# Designing an antibody Fv against a bacterial magnesium transporter

Target, a bacterial magnesium transporter (possibly one domain of it): MINFKQKELCNELFNQLHLKYPELKLTNITQSPENPEDIWVHINYPEDEDLQIEIGEFSSDLATDILLNYGYSIMVLPE

Starting Fv, numbered sequentially along each chain: VH: QVQLVQSGAEVKKPGASVKVSCKASGYIFIAYSMHWVRQAPGQGLEWMGYINPNNGYTKYNEKFRGKATMTSDTSASTAYMELSSLRSDDTAVYYCARRNRGDLAFGYWGQGTTVTVSS VL: DIVMTQSPSTLSASVGDRVTITCKASQDIYINLAWYQQKPGKAPKLLISDATTLQSGVPSRFSGSGSGTEFTLTISSLQPDDFATYFCQQSRRIRRTFGQGTKLEIK

The two are predicted to dock like this:
Amino acid sequence: MINFKQKELCNELFNQLHLKYPELKLTNITQSPENPEDIWVHINYPEDEDLQIEIGEFSSDLATDILLNYGYSIMVLPE
Amino acid sequence: QVQLVQSGAEVKKPGASVKVSCKASGYIFIAYSMHWVRQAPGQGLEWMGYINPNNGYTKYNEKFRGKATMTSDTSASTAYMELSSLRSDDTAVYYCARRNRGDLAFGYWGQGTTVTVSS
Amino acid sequence: DIVMTQSPSTLSASVGDRVTITCKASQDIYINLAWYQQKPGKAPKLLISDATTLQSGVPSRFSGSGSGTEFTLTISSLQPDDFATYFCQQSRRIRRTFGQGTKLEIK
């Protein structure tokens, strides 16, 4: 079960991504089927592979901040 | 205290090759792609390409395709750019650069490596 | 390619002047625009990212504005340390492109 703080942090992470890449769309927030403590943020990425790589690097920065500051594991997944 | 320290100046003859290094410290090397930027004498800045050291993926500016080869050594936290078949118009300062954390702009630059190609 | 065109190419100004440098993009780059300062023999230094966000340690006399295709760097009261070449750069695409530069010279 995804708690309120986890949902809030996932939405904030997406909002920061969206500020840089306005074409991104948040499609879902789910728990990892293998580890319910791991939260997945599903984002519709542009088809440009190079842009996907750069967005991946940026999203990793944001997820690392959340892990270090709050102890929550969040992973951004392209769809 | 991110630092990018590049190898020293090189003087080469036409037809030779040169390999410029960029040693990174103060951050997790594989977490960021390393970009290369060229500045010819009296000219502006040109983006040459990047390498993602996590998986070895590279992207080149078409202008430098076949001229530049970007590699990295994760154990040494070092990115490399090799220039082949040097010509006099390859004379330039070559920079490595990394984007800022949480940003797309290049906040970190190496000191530059001057490559001079003369006969 | 997204072409970045700066104006003017050279700007002569005095200490204390307000100076403005313009950068135009050949297509919409949203706010994905950075400004760099470069002094002779040195690497570029990032001043502003995201069109308006001042970088840490950069004096507040520097400011950026604009979005879409037209962007401006302003120095509100020019200081001796500000005589340098300035470049804009788009990061809307992974293939970054830079403006040709504006050389700011002492009058």

Every structure and every shift in binding described here came from computation, and none was measured.

## Candidate 1

Four heavy-chain changes came together: asparagine 54 to leucine, asparagine 55 to serine, asparagine 100 to arginine and arginine 101 to isoleucine. Predicted binding was weaker than for the starting Fv, which remained the working design. The asparagines had made little or no contact, whereas Arg101 had formed a salt bridge with target Asp65 and a hydrogen bond to the backbone of target Asp61. Isoleucine's side chain can do neither, a plausible cost, though the candidate could not be placed reliably on the target.

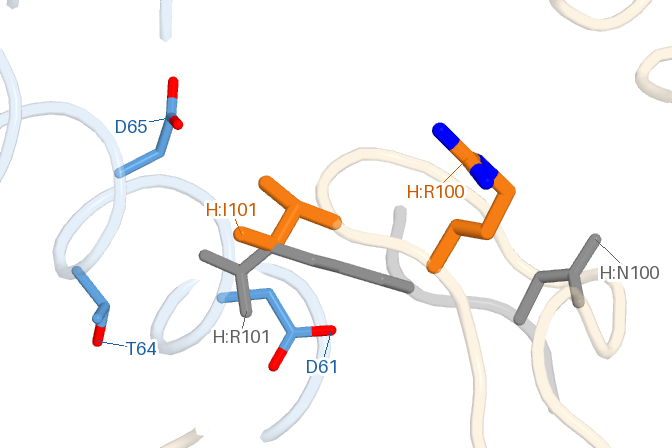
Heavy-chain arginine 101 to isoleucine and asparagine 100 to arginine, with old side chains gray, new ones orange, and target Asp61, Thr64 and Asp65 blue. The close-ups each come from a single predicted structure, whose polar contacts are dashed; the text follows the consensus of the predictions, so the two can differ.

## Candidate 2

Changing heavy-chain tyrosine 32 to histidine, asparagine 52 to isoleucine, asparagine 100 to lysine and arginine 101 to tyrosine left predicted affinity about level, and the working design stood. Tyr101 kept the hydrogen bond and packing with target Asp61 but lost the bridge to target Asp65, while His32 and Lys100 only grazed the target. Meanwhile, Ile52 settled against target Ile53, and light-chain Tyr30 gained a hydrogen bond to the backbone of target Leu19. Gains and losses may have cancelled.

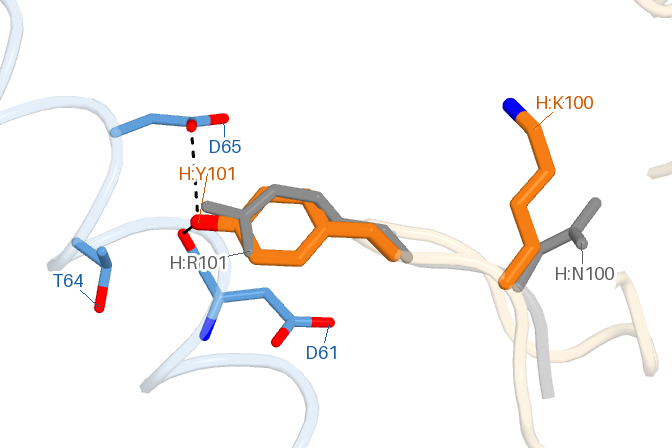
Heavy-chain arginine 101 to tyrosine and asparagine 100 to lysine, with target Asp61, Thr64 and Asp65.

## Candidate 3

Heavy-chain tyrosine 32 to histidine with arginine 99 to leucine was predicted to diminish binding sharply. Arg99, in CDR-H3, had bridged both Glu57 and Asp61 on a target helix, and Tyr32 had hydrogen-bonded to that same aspartate. No dependable complex emerged, but leaving two acids facing a hydrocarbon seemed the likelier problem.

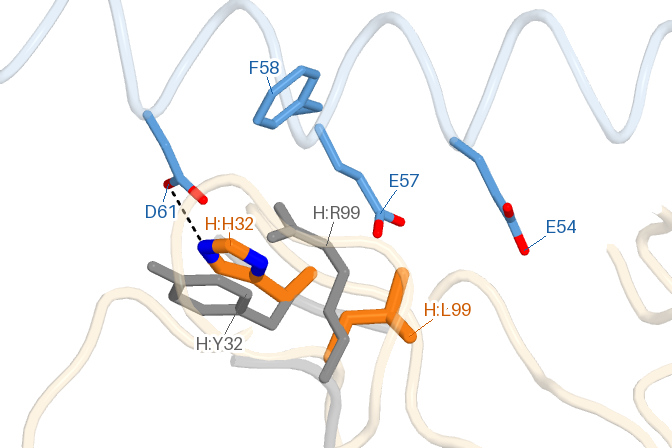
Heavy-chain arginine 99 to leucine and tyrosine 32 to histidine, with target Glu54, Glu57, Phe58 and Asp61.

## Candidate 4

With heavy-chain arginine 101 to glycine and aspartate 103 to serine, predicted affinity was lower. The old residues had paired with target Asp65 and Lys20, respectively. Both charges disappeared, and glycine may also have loosened CDR-H3, although the modelled arrangement was too uncertain to confirm either explanation.

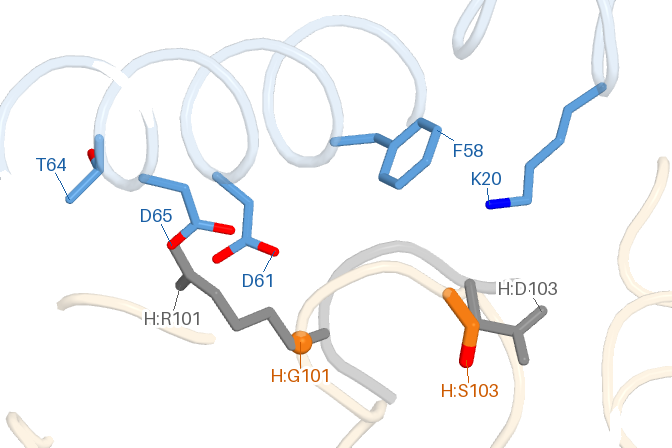
Heavy-chain arginine 101 to glycine and aspartate 103 to serine, with target Lys20, Asp61 and Asp65.

## Candidate 5

On its own, heavy-chain lysine 59 to tyrosine made predicted binding weaker. This CDR-H2 lysine had rested against target Asp50 and formed a salt bridge with it. Tyrosine's contacts could not be established, but a neutral ring was probably a poor substitute for a flexible positive charge beside that acid.

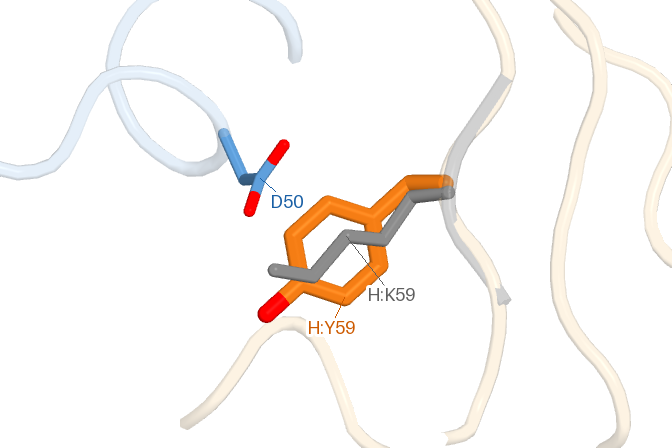
Heavy-chain lysine 59 to tyrosine, overlaid on the earlier design's pose beside target Asp50.

## Candidate 6

Light-chain isoleucine 94 to arginine gave lower predicted affinity. Ile94, in CDR-L3, had lain against target Asp50 and Glu54. Arginine might seem a natural partner for those acids, yet the candidate found no convincing placement. The site may depend more on the fit of a compact, branched side chain than on charge.

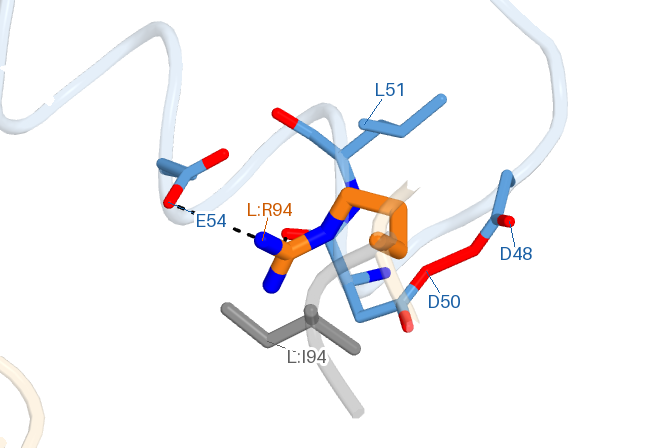
Light-chain isoleucine 94 to arginine, with target Asp48, Asp50, Leu51 and Glu54.

## Candidate 7

Heavy-chain glycine 102 to glutamine was combined with light-chain tyrosine 30 to glutamine, and predicted binding was much weaker. The backbone of Gly102 had hydrogen-bonded to target Asp61, and Tyr30 had leaned on target Pro22. Aromatic rings pack well against proline, so losing the ring may have hurt, as may a disturbed CDR-H3. The new contacts were unresolved.

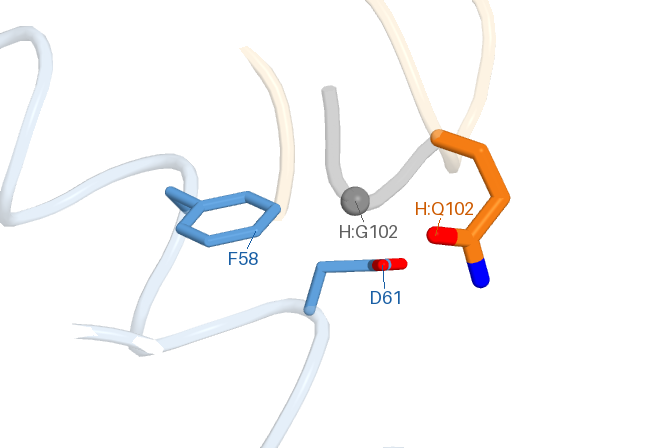
Heavy-chain glycine 102 to glutamine, with target Phe58 and Asp61.

## Candidate 8

Predicted affinity was far lower after heavy-chain tyrosine 50 to phenylalanine and glycine 102 to leucine. Tyr50 had only brushed target Asp50 and Ile53, while Gly102 had supplied its backbone bond to target Asp61. Leucine may have upset the loop in this particular setting, or the tyrosine hydroxyl may have mattered indirectly. The pair yielded no trustworthy structure, and neither change could be blamed alone.

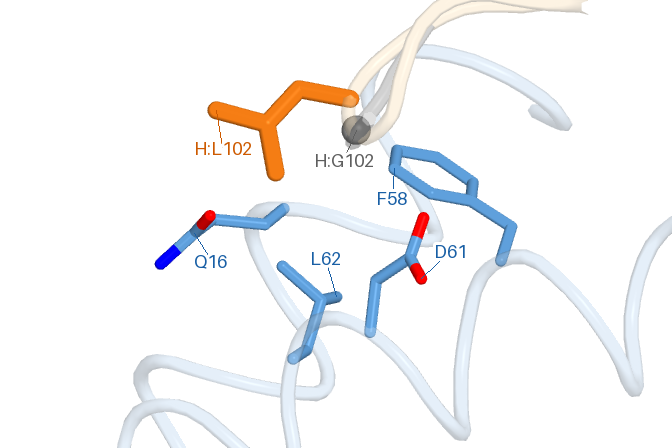
Heavy-chain glycine 102 to leucine, overlaid on the earlier pose with target Gln16, Phe58, Asp61 and Leu62.

## Candidate 9

Heavy-chain arginine 99 to histidine came with light-chain tyrosine 30 to arginine, isoleucine 94 to aspartate and arginine 96 to tyrosine. The set was predicted to diminish binding greatly. It removed the arginines that had bridged target Glu54, Glu57 and Asp61, took the ring away from target Pro22, and put an acid where Ile94 had met two target acids. Charge mismatch was a reasonable inference, though the binding geometry remained uncertain.

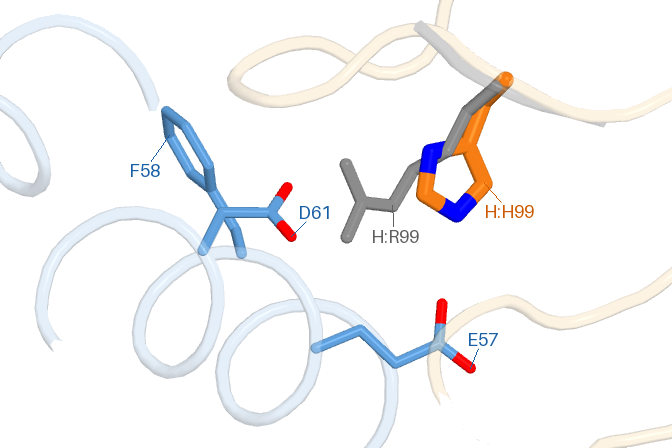
Heavy-chain arginine 99 to histidine, overlaid on the earlier pose with target Glu57, Phe58 and Asp61.

## Candidate 10

Heavy-chain arginine 101 to proline plus aspartate 103 to asparagine left predicted binding much weaker. As in candidate 4, the partners of target Asp65 and Lys20 were both gone, and no clear binding mode appeared. The larger penalty here might have reflected proline's restriction of the loop backbone.

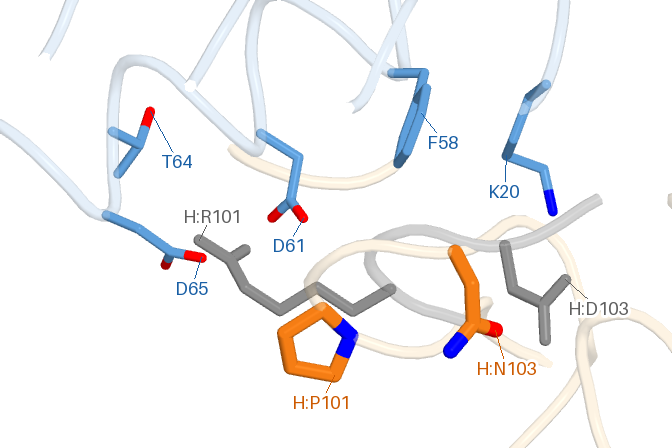
Heavy-chain arginine 101 to proline and aspartate 103 to asparagine, with target Lys20, Asp61 and Asp65.

## Candidate 11

Heavy-chain tyrosine 32 to histidine with light-chain tyrosine 30 to tryptophan was predicted to boost binding, and this replaced the starting Fv as the working design. Trp30 stayed against target Pro22 and added a hydrogen bond to the backbone of target Leu19, while His32 barely reached target Asp61. Heavy-chain Tyr50 and Leu104 gained packing with target Glu57 and Phe58, respectively, as heavy-chain Ser33, Tyr57 and Lys59 gave up some contacts. The larger ring may have helped, but so may this broader resettling.

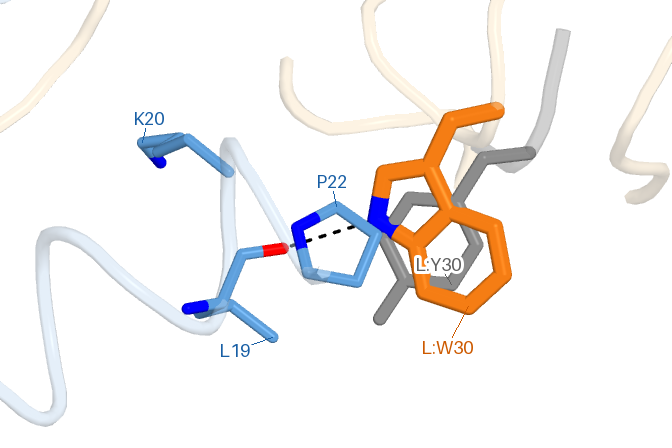
Light-chain tyrosine 30 to tryptophan, with target Leu19, Lys20 and Pro22.

## Candidate 12

The single change of heavy-chain arginine 99 to tyrosine made predicted affinity far lower and was discarded. Arg99 had still bridged target Asp61 in the working design, and without it the Fv could not be positioned reliably. This isolated what candidates 3 and 9 had suggested: the position appeared to need a long, positively charged side chain.

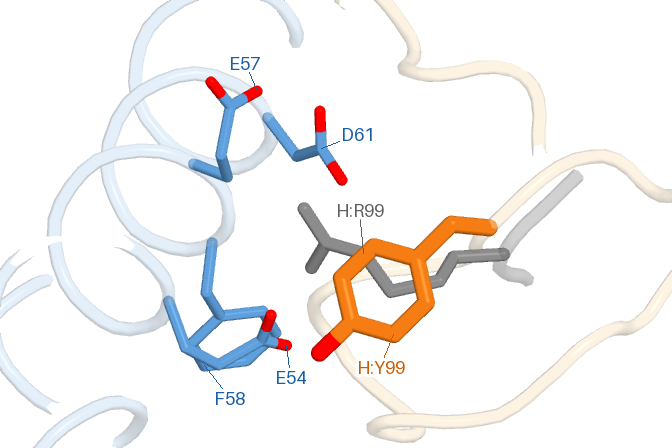
Heavy-chain arginine 99 to tyrosine, overlaid on the earlier pose with target Glu54, Glu57, Phe58 and Asp61.

## Candidate 13

After light-chain arginine 95 to proline, predicted binding was stronger, and the change was carried forward. Neither residue made steady contact with the target. Elsewhere, heavy-chain His35 gained a hydrogen bond to target Glu57, heavy-chain Arg99 regained its bridge to that glutamate, and heavy-chain Lys59 met target Ile53. Proline may have shaped CDR-L3 in a way that seated the neighbouring heavy chain better.

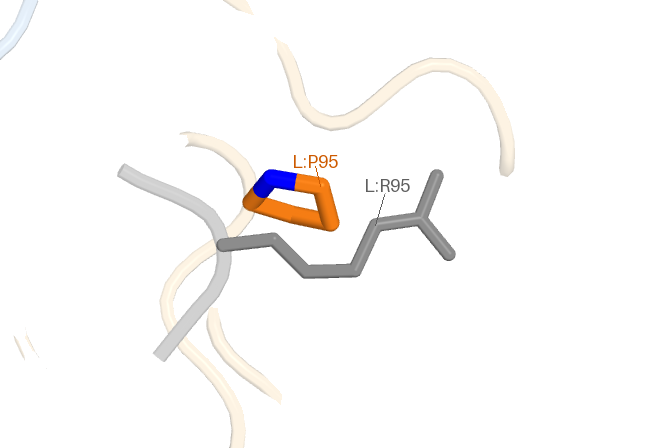
Light-chain arginine 95 to proline, with no target residue near enough to draw.

## Candidate 14

Heavy-chain histidine 32 to arginine and glycine 102 to leucine together gave higher predicted affinity, and both entered the working design. Where His32 had hardly engaged, Arg32 lay along target Asp61 and bridged target Asp65. Leu102 replaced glycine's faint contacts with packing against target Gln16 and a backbone hydrogen bond to target Lys20. Heavy-chain Arg101 and Asp103 lost their bridges to target Asp65 and Lys20. The same leucine had accompanied a steep drop in candidate 8, so its effect may have depended on its surroundings, or its companion changes may have decided both results.

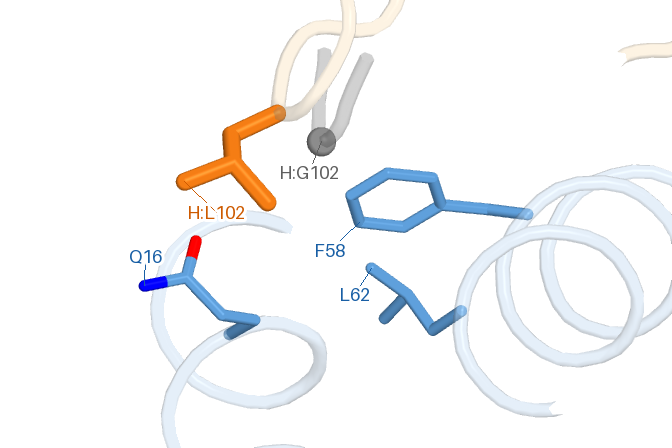
Heavy-chain glycine 102 to leucine, with target Gln16, Phe58 and Leu62.

## Candidate 15

Heavy-chain isoleucine 30 to aspartate, serine 33 to glycine and tyrosine 57 to aspartate joined light-chain tryptophan 30 to tyrosine. Predicted binding was stronger, and all four were kept. Neither new aspartate touched the target steadily, and Gly33 retained little of serine's contact with target Glu57. The restored Tyr30 covered target Lys20 and Pro22 but, unlike tryptophan, did not pack against target Leu19. Contacts were mostly lost, so they did not explain the gain.

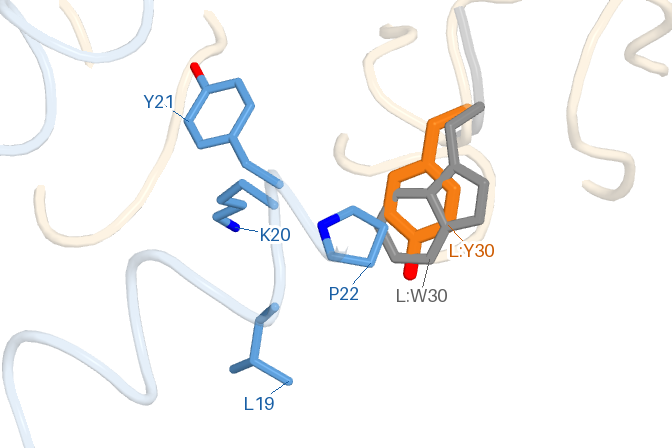
Light-chain tryptophan 30 to tyrosine, with target Leu19, Lys20, Tyr21 and Pro22.

## Candidate 16

Heavy-chain isoleucine 28 to leucine with light-chain arginine 93 to glutamine was predicted to diminish binding severely. Ile28 had touched target Leu68, and Arg93 had stretched across target Asp48, Asp50 and Leu51, bridging both acids. Neither replacement held a steady contact. Heavy-chain Arg32 and His35 also lost their bonds to target Asp65 and Glu57, though heavy-chain Lys59 picked up a bridge to target Asp50. Removing the charge looked the larger disruption, but it was not tested alone.

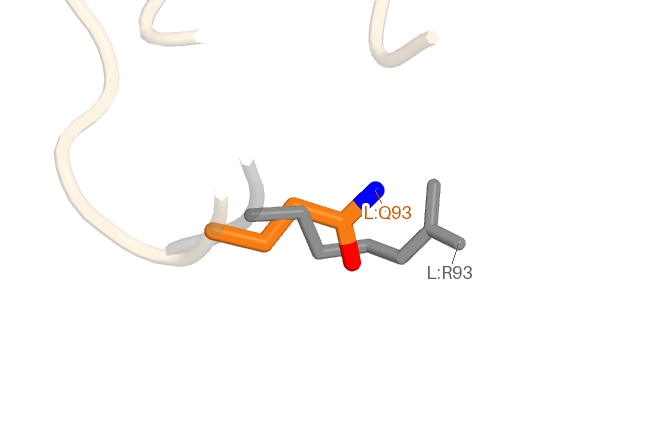
Light-chain arginine 93 to glutamine, with the old binder overlaid on the new pose and no target residue near enough to draw.

## Candidate 17

With heavy-chain arginine 32 to tyrosine and light-chain asparagine 32 to phenylalanine, predicted affinity was much lower, so the working design stayed. The arginine had bridged target Asp61 and Asp65, and the asparagine had hydrogen-bonded to the backbone of target Lys20. No reliable complex was obtained, but tyrosine lacks the charge and phenylalanine the side-chain donor, so either could have contributed.

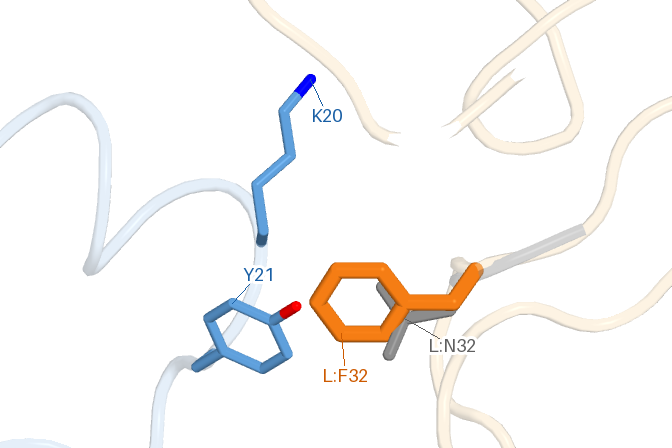
Light-chain asparagine 32 to phenylalanine, overlaid on the earlier pose with target Lys20 and Tyr21.

## The final design and what the target wants

Candidate 15 was the best overall, with far stronger predicted binding than the starting Fv and a confidently modelled interface. It differed from the start at heavy-chain Asp30, Arg32, Gly33, Asp57 and Leu102, and at light-chain Pro95.

Final sequence: VH: QVQLVQSGAEVKKPGASVKVSCKASGYIFDARGMHWVRQAPGQGLEWMGYINPNNGDTKYNEKFRGKATMTSDTSASTAYMELSSLRSDDTAVYYCARRNRLDLAFGYWGQGTTVTVSS VL: DIVMTQSPSTLSASVGDRVTITCKASQDIYINLAWYQQKPGKAPKLLISDATTLQSGVPSRFSGSGSGTEFTLTISSLQPDDFATYFCQQSRRIPRTFGQGTKLEIK

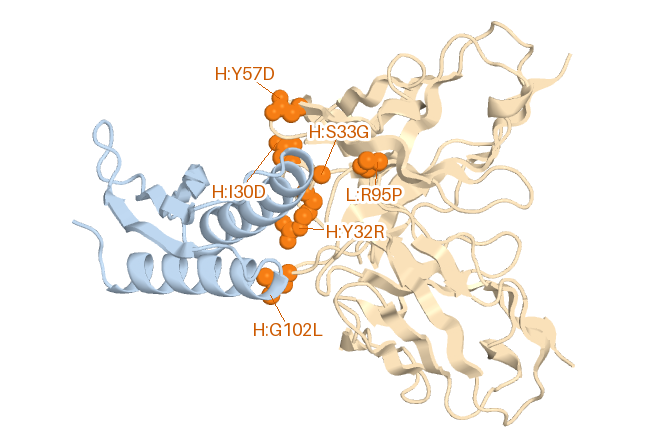
The whole final complex, with the target pale blue, the binder pale orange and side chains that differ from the start as orange spheres.

Above all, the predictions favored long, positive side chains facing the target's acids. Heavy-chain Arg99, bridging target Glu57 and Asp61, had the clearest support. Heavy-chain Arg32 engaged target Asp61 and Asp65, and heavy-chain Arg101 again reached the latter in the final model. Light-chain Arg92 paired with target Glu23, light-chain Arg93 with target Asp48 and Asp50, and light-chain Arg96 with target Glu54.

Around target Lys20 and Pro22, the favored light chain offered an aromatic ring at position 30, a small hydrogen-bonding side chain at 32 and an acid at 50. Nonpolar packing came from heavy-chain Ile28, Leu102 and Leu104 and light-chain Ile94, while light-chain Pro95 apparently helped indirectly.

The predictions argued against replacing heavy-chain Arg99, putting tyrosine at heavy-chain 59, or placing a charge at light-chain 94, even beside acids. Less directly, since those changes came in pairs, they also disfavored neutralizing heavy-chain 101 and 103 together, or giving up heavy-chain Arg32 or light-chain Arg93.